The target was an RNA polymerase sigma-70 region 2 domain-containing protein from Eubacteriales. Its site was largely helical, with hydrophobic side chains interspersed among charged ones.

Target sequence: MTDDEKIIDMFFERSEQGIRELDMKYGKICHNLSYNIVNNRQDAEECVNDAYLGAWNAIPPVRPNPLLAYIVKIVRNISLKIYWRKEAAKRSGHYKIALEEIEGCIADRKTVEDEIEARELARIIAGF

Starting minibinder, 83 residues: SDEEEIAFLKGEIAESKAEIAENKKEAESLLAKLEKAGKNGESNSKSAKSYKSQILELIYEMSIIAFIKGELQDELEEVEARQ

Modelled complex:
Amino acid sequence: MTDDEKIIDMFFERSEQGIRELDMKYGKICHNLSYNIVNNRQDAEECVNDAYLGAWNAIPPVRPNPLLAYIVKIVRNISLKIYWRKEAAKRSGHYKIALEEIEGCIADRKTVEDEIEARELARIIAGF
Amino acid sequence: SDEEEIAFLKGEIAESKAEIAENKKEAESLLAKLEKAGKNGESNSKSAKSYKSQILELIYEMSIIAFIKGELQDELEEVEARQ
Repeated sequence: MTDDEKIIDMFFERSEQGIRELDMKYGKICHNLSYNIVNNRQDAEECVNDAYLGAWNAIPPVRPNPLLAYIVKIVRNISLKIYWRKEAAKRSGHYKIALEEIEGCIADRKTVEDEIEARELARIIAGF
Repeated sequence: SDEEEIAFLKGEIAESKAEIAENKKEAESLLAKLEKAGKNGESNSKSAKSYKSQILELIYEMSIIAFIKGELQDELEEVEARQ
């Protein structure tokens, strides 16, 4: 297997072989992680590819150590956002506010209406 | 192996907990700023609206992380039950 430092060096050299080596070494772990979150093979493949692009844009100058933890974090974050958009449901009652409504407010920041009060935000934050 | 999967799941759950705690602390800091702005009669200021927007983003992220942490916890329990 290619050493992680060699993979990172390929990213620094802007060699696309680095992405292929990353995929050969860690691709199965990344796809399995994403699939366990999004439960859709096509979406998991897309998430993993987006994670590779994210790593490509961050390295250089980032030199992650360990590389596996770094790439897994990116894959997880991307997968979580897709999962939420499709079937958002929280396991605790603290977030019973419709997250689609909150997401709409966040996504349209230039036209966000000032509807929610500080006391409601305080209640929601305290529930975490 | 099941041992490798257990270690992976525990690591992901611990990271989720840490991310929630970090985001909660940041949201509480922004909430204090938002409450101060309201006390000064500046609740409709550009700064106050920015604090609200940032808080809502943090709440969104924590909600997603908390949901997925629960899914990871369920998977961990299933793997541990196989041992």

All structures and effects on binding were computed rather than measured. Each design made swaps in the current lead, initially the starting binder, and these were carried forward only if predicted binding improved.

The first design combined E19V, A27G, S43E and F67R. Binder Glu19 had formed a salt bridge with target Arg76, Ala27 lay against target Ile125, Phe67 grazed target Tyr95, and Ser43 had no stable partner. After these swaps, the binder was predicted to hold on about as tightly as the current lead. It could not be placed reliably, leaving the result unexplained.

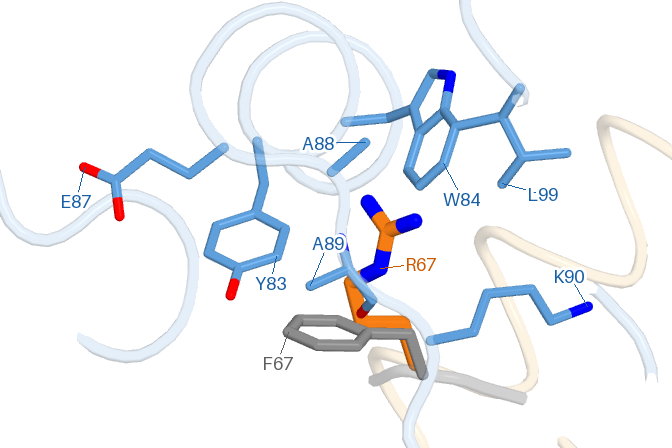
F67R, overlaid on the earlier pose near target Tyr83 and Trp84, with the old side chain gray, the new orange and target residues blue. The close-ups each come from a single predicted structure, whose polar contacts are dashed; the text goes by what most predictions agree on, which may be fewer bonds.

F8E, E15Q and E28Q altered helix 1, where Phe8 had no lasting contact, Glu15 paired with target Lys73, and Glu28 brushed target Ile125. Computed binding strength seemed level with the current lead. The binder shifted and lost the salt bridge, perhaps offset by its Ile68 meeting target Ile37 and Arg76.

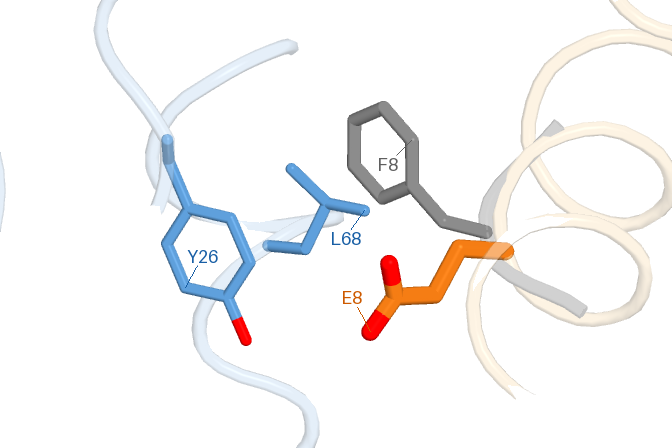
F8E near target Tyr26 and Leu68, with the old binder overlaid on the new pose.

E12V, S53N and L56N replaced a glutamate paired with target Arg76, an unengaged serine, and a leucine resting on target Ile116 and Leu121. So edited, the binder was expected to bind less strongly. Its placement was uncertain, although removing both a salt bridge and hydrophobic packing was a plausible cause.

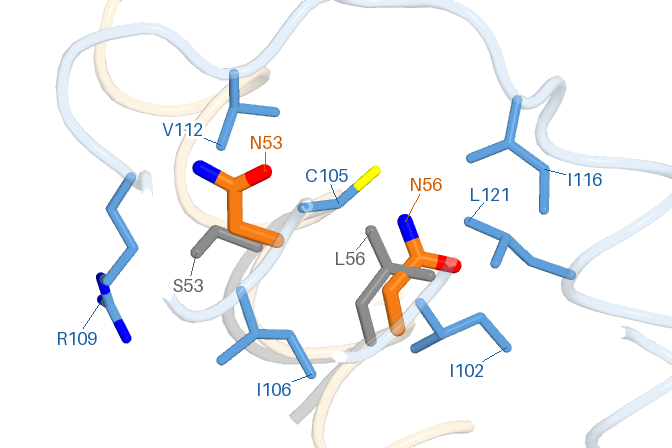
L56N and S53N, overlaid on the earlier pose near target Ile116 and Leu121.

E12F and E15T removed the glutamates paired with target Arg76 and Lys73, respectively. Predicted affinity stayed level. No dependable pose emerged, but neither salt bridge appeared essential to the starting binder.

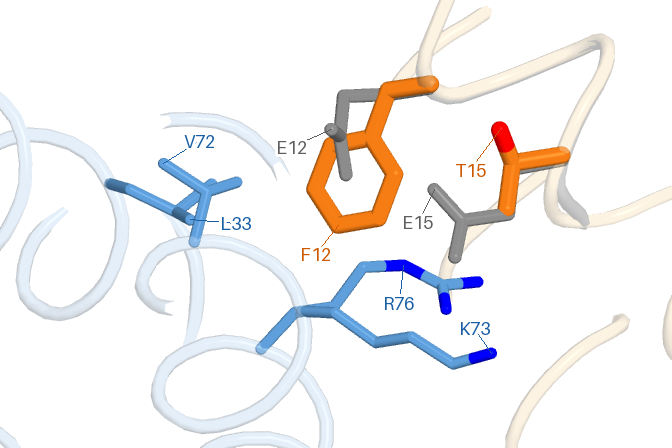
E12F and E15T, overlaid on the earlier pose near target Lys73 and Arg76.

The next design carried K24E, I55V, L56F and G70Y. Binder Lys24 had contacted target Ile125 and Phe128, hydrogen-bonding to the latter's backbone; Ile55 and Leu56 shared target Leu121, and Gly70 had no partner. The variant lost modelled affinity. Without a trustworthy pose, the loss could not be traced to any one swap.

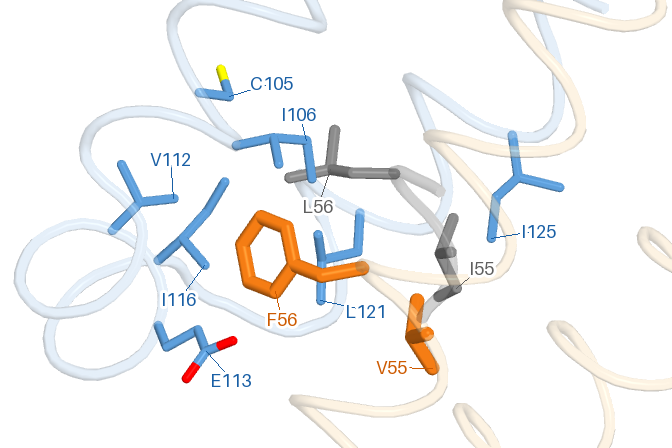
L56F and I55V near target Ile116, Leu121 and Ile125.

E12F was then paired with Y60K, replacing a salt-bridge partner of target Arg76 and a tyrosine lying against target Trp84 and Ile106. The predicted association seemed to hold. In a shifted pose, binder Phe12 met target Leu33 and Arg76 while Lys60 found no stable partner, so gains and losses in packing may have cancelled.

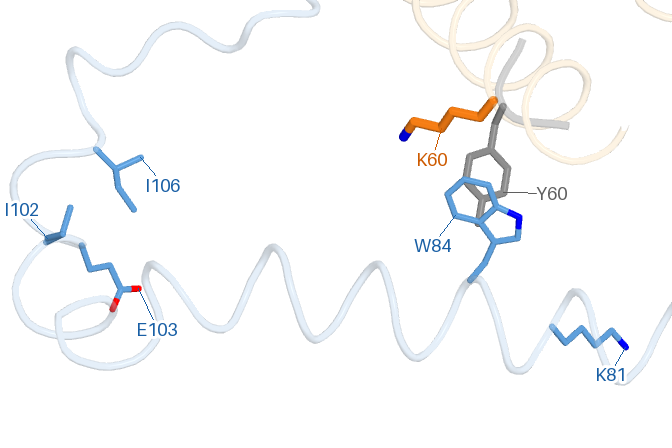
Y60K near target Trp84 and Ile106.

F8E and L56K changed the unengaged phenylalanine of helix 1 and the helix 2 leucine that touched target Ile116 and Leu121. After these swaps, the binder was predicted to hold on far more tightly, and it became the current lead. The pose shifted, bringing Glu8 against target Asn65 and Pro66, and binder Leu9 and Glu12 onto the same proline. Lys56 lay against target Val112 and hydrogen-bonded to the backbone of target Glu113. A long, positive side chain may have suited this acidic stretch better than asparagine or phenylalanine. F8E had brought no gain in an earlier combination, but neither swap was tested alone.

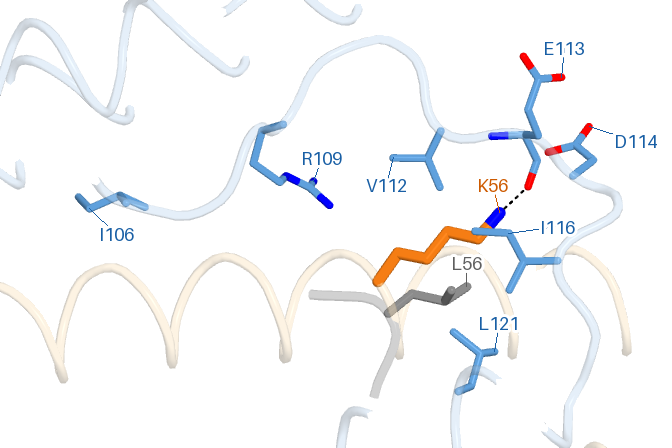
L56K near target Val112, Glu113 and Asp114.

Y60K was next made alone. Binder Tyr60 now hydrogen-bonded to the backbone of target Ile37 and touched target Tyr83, Ile106 and Arg109. Computed binding strength seemed higher, and the swap was kept. Lys60 preserved the Ile37 and Tyr83 contacts, while binder Lys56 traded its partners for a salt bridge with target Glu117, and Lys52 paired with target Asp114. The benefit may therefore have been indirect and dependent on the pose, which would fit the earlier neutral result alongside E12F.

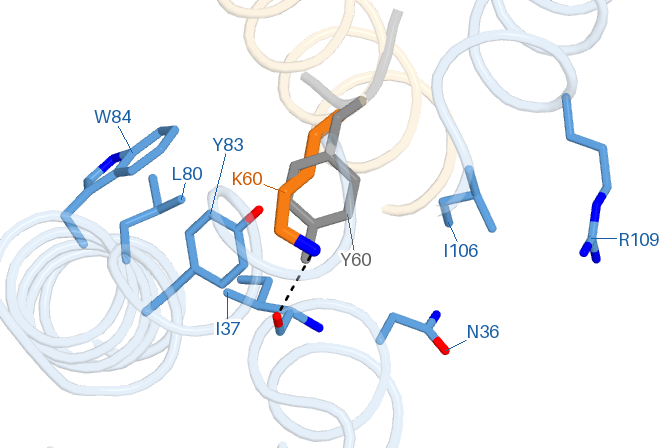
Y60K near target Ile37 and Tyr83.

S1D changed the binder's first residue, which grazed target Glu5. With this swap, it was expected to bind just as strongly. Asp1 made a backbone hydrogen bond to that glutamate, probably worth little at a flexible chain end.

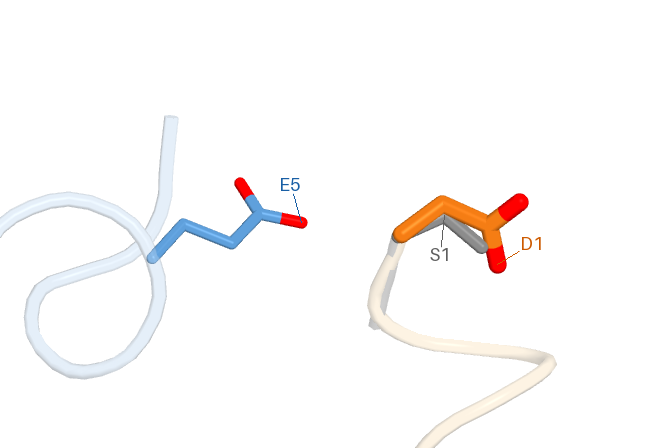
S1D beside target Glu5.

K52H replaced the lysine paired with target Asp114. Predicted affinity stayed level. His52 settled against target Leu121, possibly compensating for the loss of its own salt bridge and that between binder Lys56 and target Glu117.

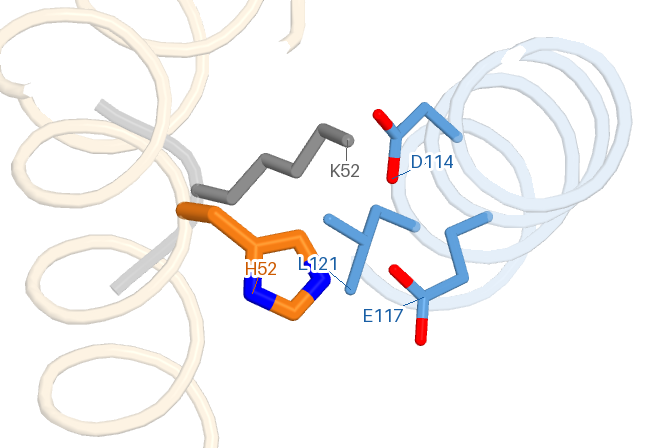
K52H near target Asp114, Glu117 and Leu121.

A66M and F67S altered neighbours in helix 2, where Ala66 brushed target Phe128 and Phe67 covered target Asn32 and Leu33. The variant lost modelled affinity. Met66 reached target Phe128, but Ser67 made no lasting contact, suggesting that the added packing could not replace the aromatic ring.

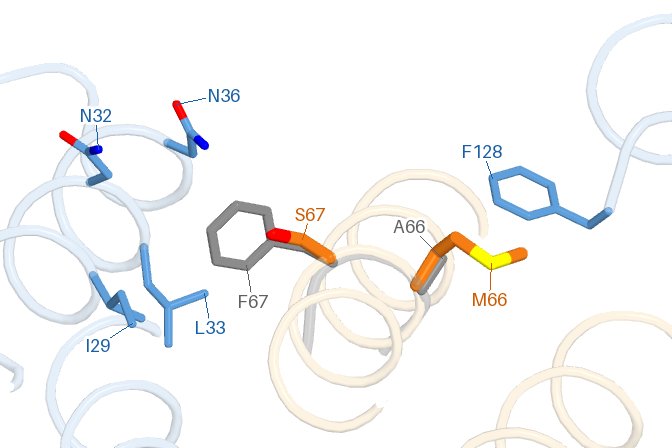
F67S and A66M near target Asn32, Leu33 and Phe128.

F67Y added a hydroxyl to that same ring over target Asn32 and Leu33. The predicted association seemed to hold. Tyr67 still rested on Leu33, consistent with the ring being the useful feature here.

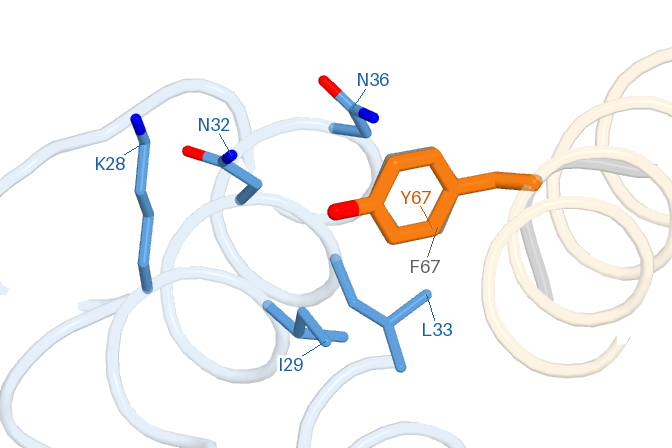
F67Y near target Asn32 and Leu33.

E8Q, G38I and N44K came together. Binder Glu8 had touched target Asn65 and Pro66, Gly38 had no partner, and the loop residue Asn44 just reached target Asp114. After these swaps, the binder was predicted to hold on more tightly, and it became the current lead. Gln8 kept both contacts, Ile38 met target Glu115, and Lys44 lay along target Lys110 while pairing with Asp114. Broader coverage of the acidic helix probably helped, although the contributions were not separated.

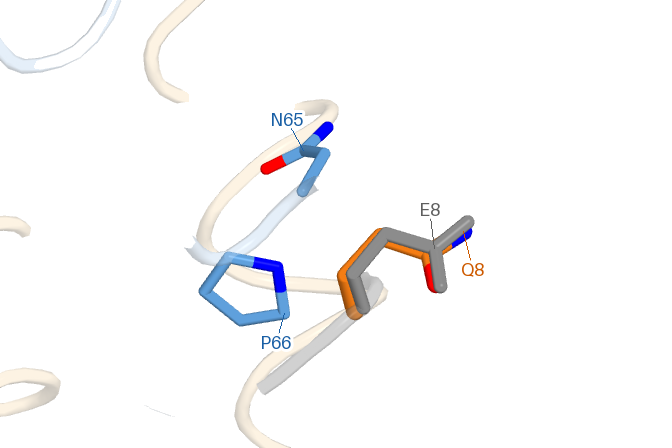
E8Q beside target Asn65 and Pro66.

S43K and I68L replaced a loop serine hydrogen-bonded to target Asp114 and an isoleucine set against target Leu33 and Arg76. Computed binding strength seemed far lower. Lys43 still touched Asp114 but hydrogen-bonded to target Thr111 instead, and binder Leu68 moved to target Val72. Helix 1 also lost contacts with target Asn65 and Pro66, suggesting that one or both swaps disturbed how the whole binder sat.

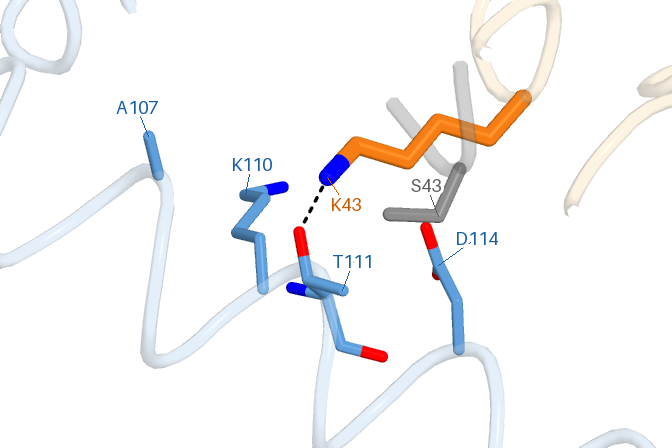
S43K near target Thr111 and Asp114.

Another design combined E5L, G11A, K49R and S53T. Binder Glu5 had sat near the like-charged target Asp4, Ser53 hydrogen-bonded to target Arg91, and Gly11 and Lys49 had no stable partners. Predicted affinity rose, and all four swaps were kept. Only Leu5 made steady contact, against target Pro66. Exchanging repulsion for packing was a likely reason, though Ala11 may also have stabilised its helix.

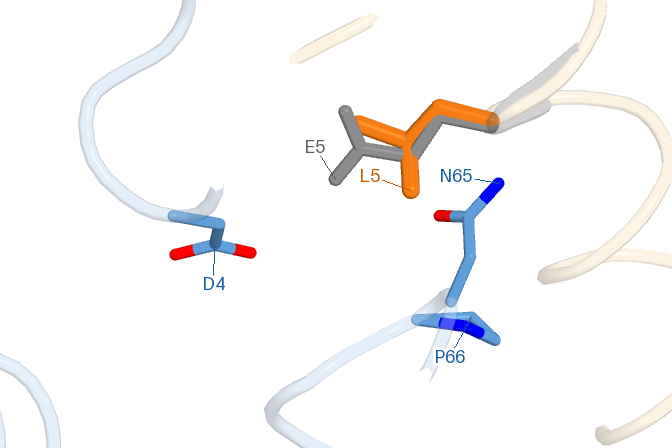
E5L near target Asp4 and Pro66.

Q8E and E71F changed a glutamine touching target Asn65 and Pro66 and a glutamate resting on target Ile29. The variant lost a great deal of modelled affinity. Both positions kept their partners, while binder Ile68 left target Val72 and binder Phe67 gained target Asn36. These modest changes did not explain so large a loss.

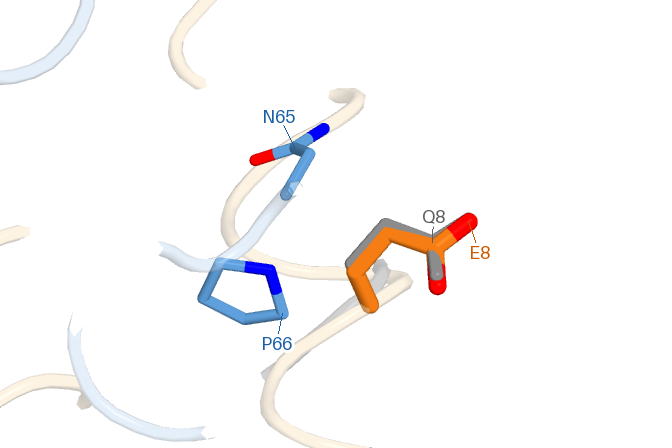
Q8E beside target Asn65 and Pro66.

The best design overall carried E5L, F8Q, G11A, G38I, N44K, K49R, S53T, L56K and Y60K. It was predicted to bind far better than the starting binder, through a confidently modelled interface.

Its sequence: SDEELIAQLKAEIAESKAEIAENKKEAESLLAKLEKAIKNGESKSKSARSYKTQIKELIKEMSIIAFIKGELQDELEEVEARQ

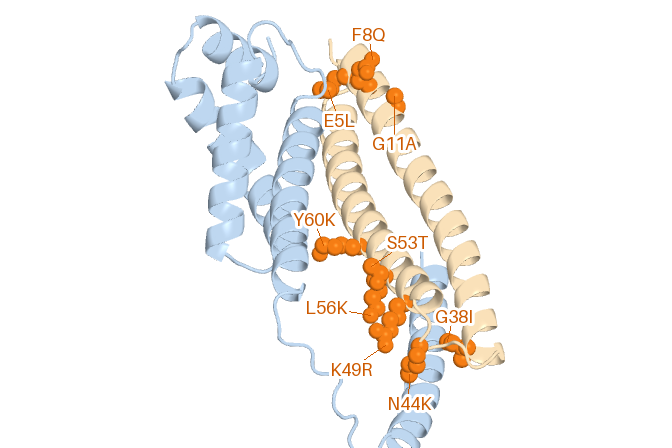
The whole final complex, with the target pale blue, the binder pale orange and side chains that differ from the start as orange spheres.

The predictions favoured a binder that faced target Asp114 and Glu117 with lysines at positions 44, 52 and 56, although histidine was tolerated at 52, with Ser43 and Ile38 adding contacts nearby. Further along that target segment, from Leu121 to Phe128, packing came from binder Lys24, Ala27, Leu31, Ile55, Ile59 and Met62. Around target Leu33, Ile37 and Arg76, the preferred binder offered a hydrogen-bonding Lys60, isoleucines at 64 and 68, and an aromatic ring at 67. At target Pro66 it presented uncharged Leu5, Gln8 and Leu9, with Glu12 pairing with target Lys73. On the evidence of combined swaps, the predictions argued against negative charge beside target Asp4, a small polar residue at binder position 67, and the pairings of S43K with I68L and Q8E with E71F.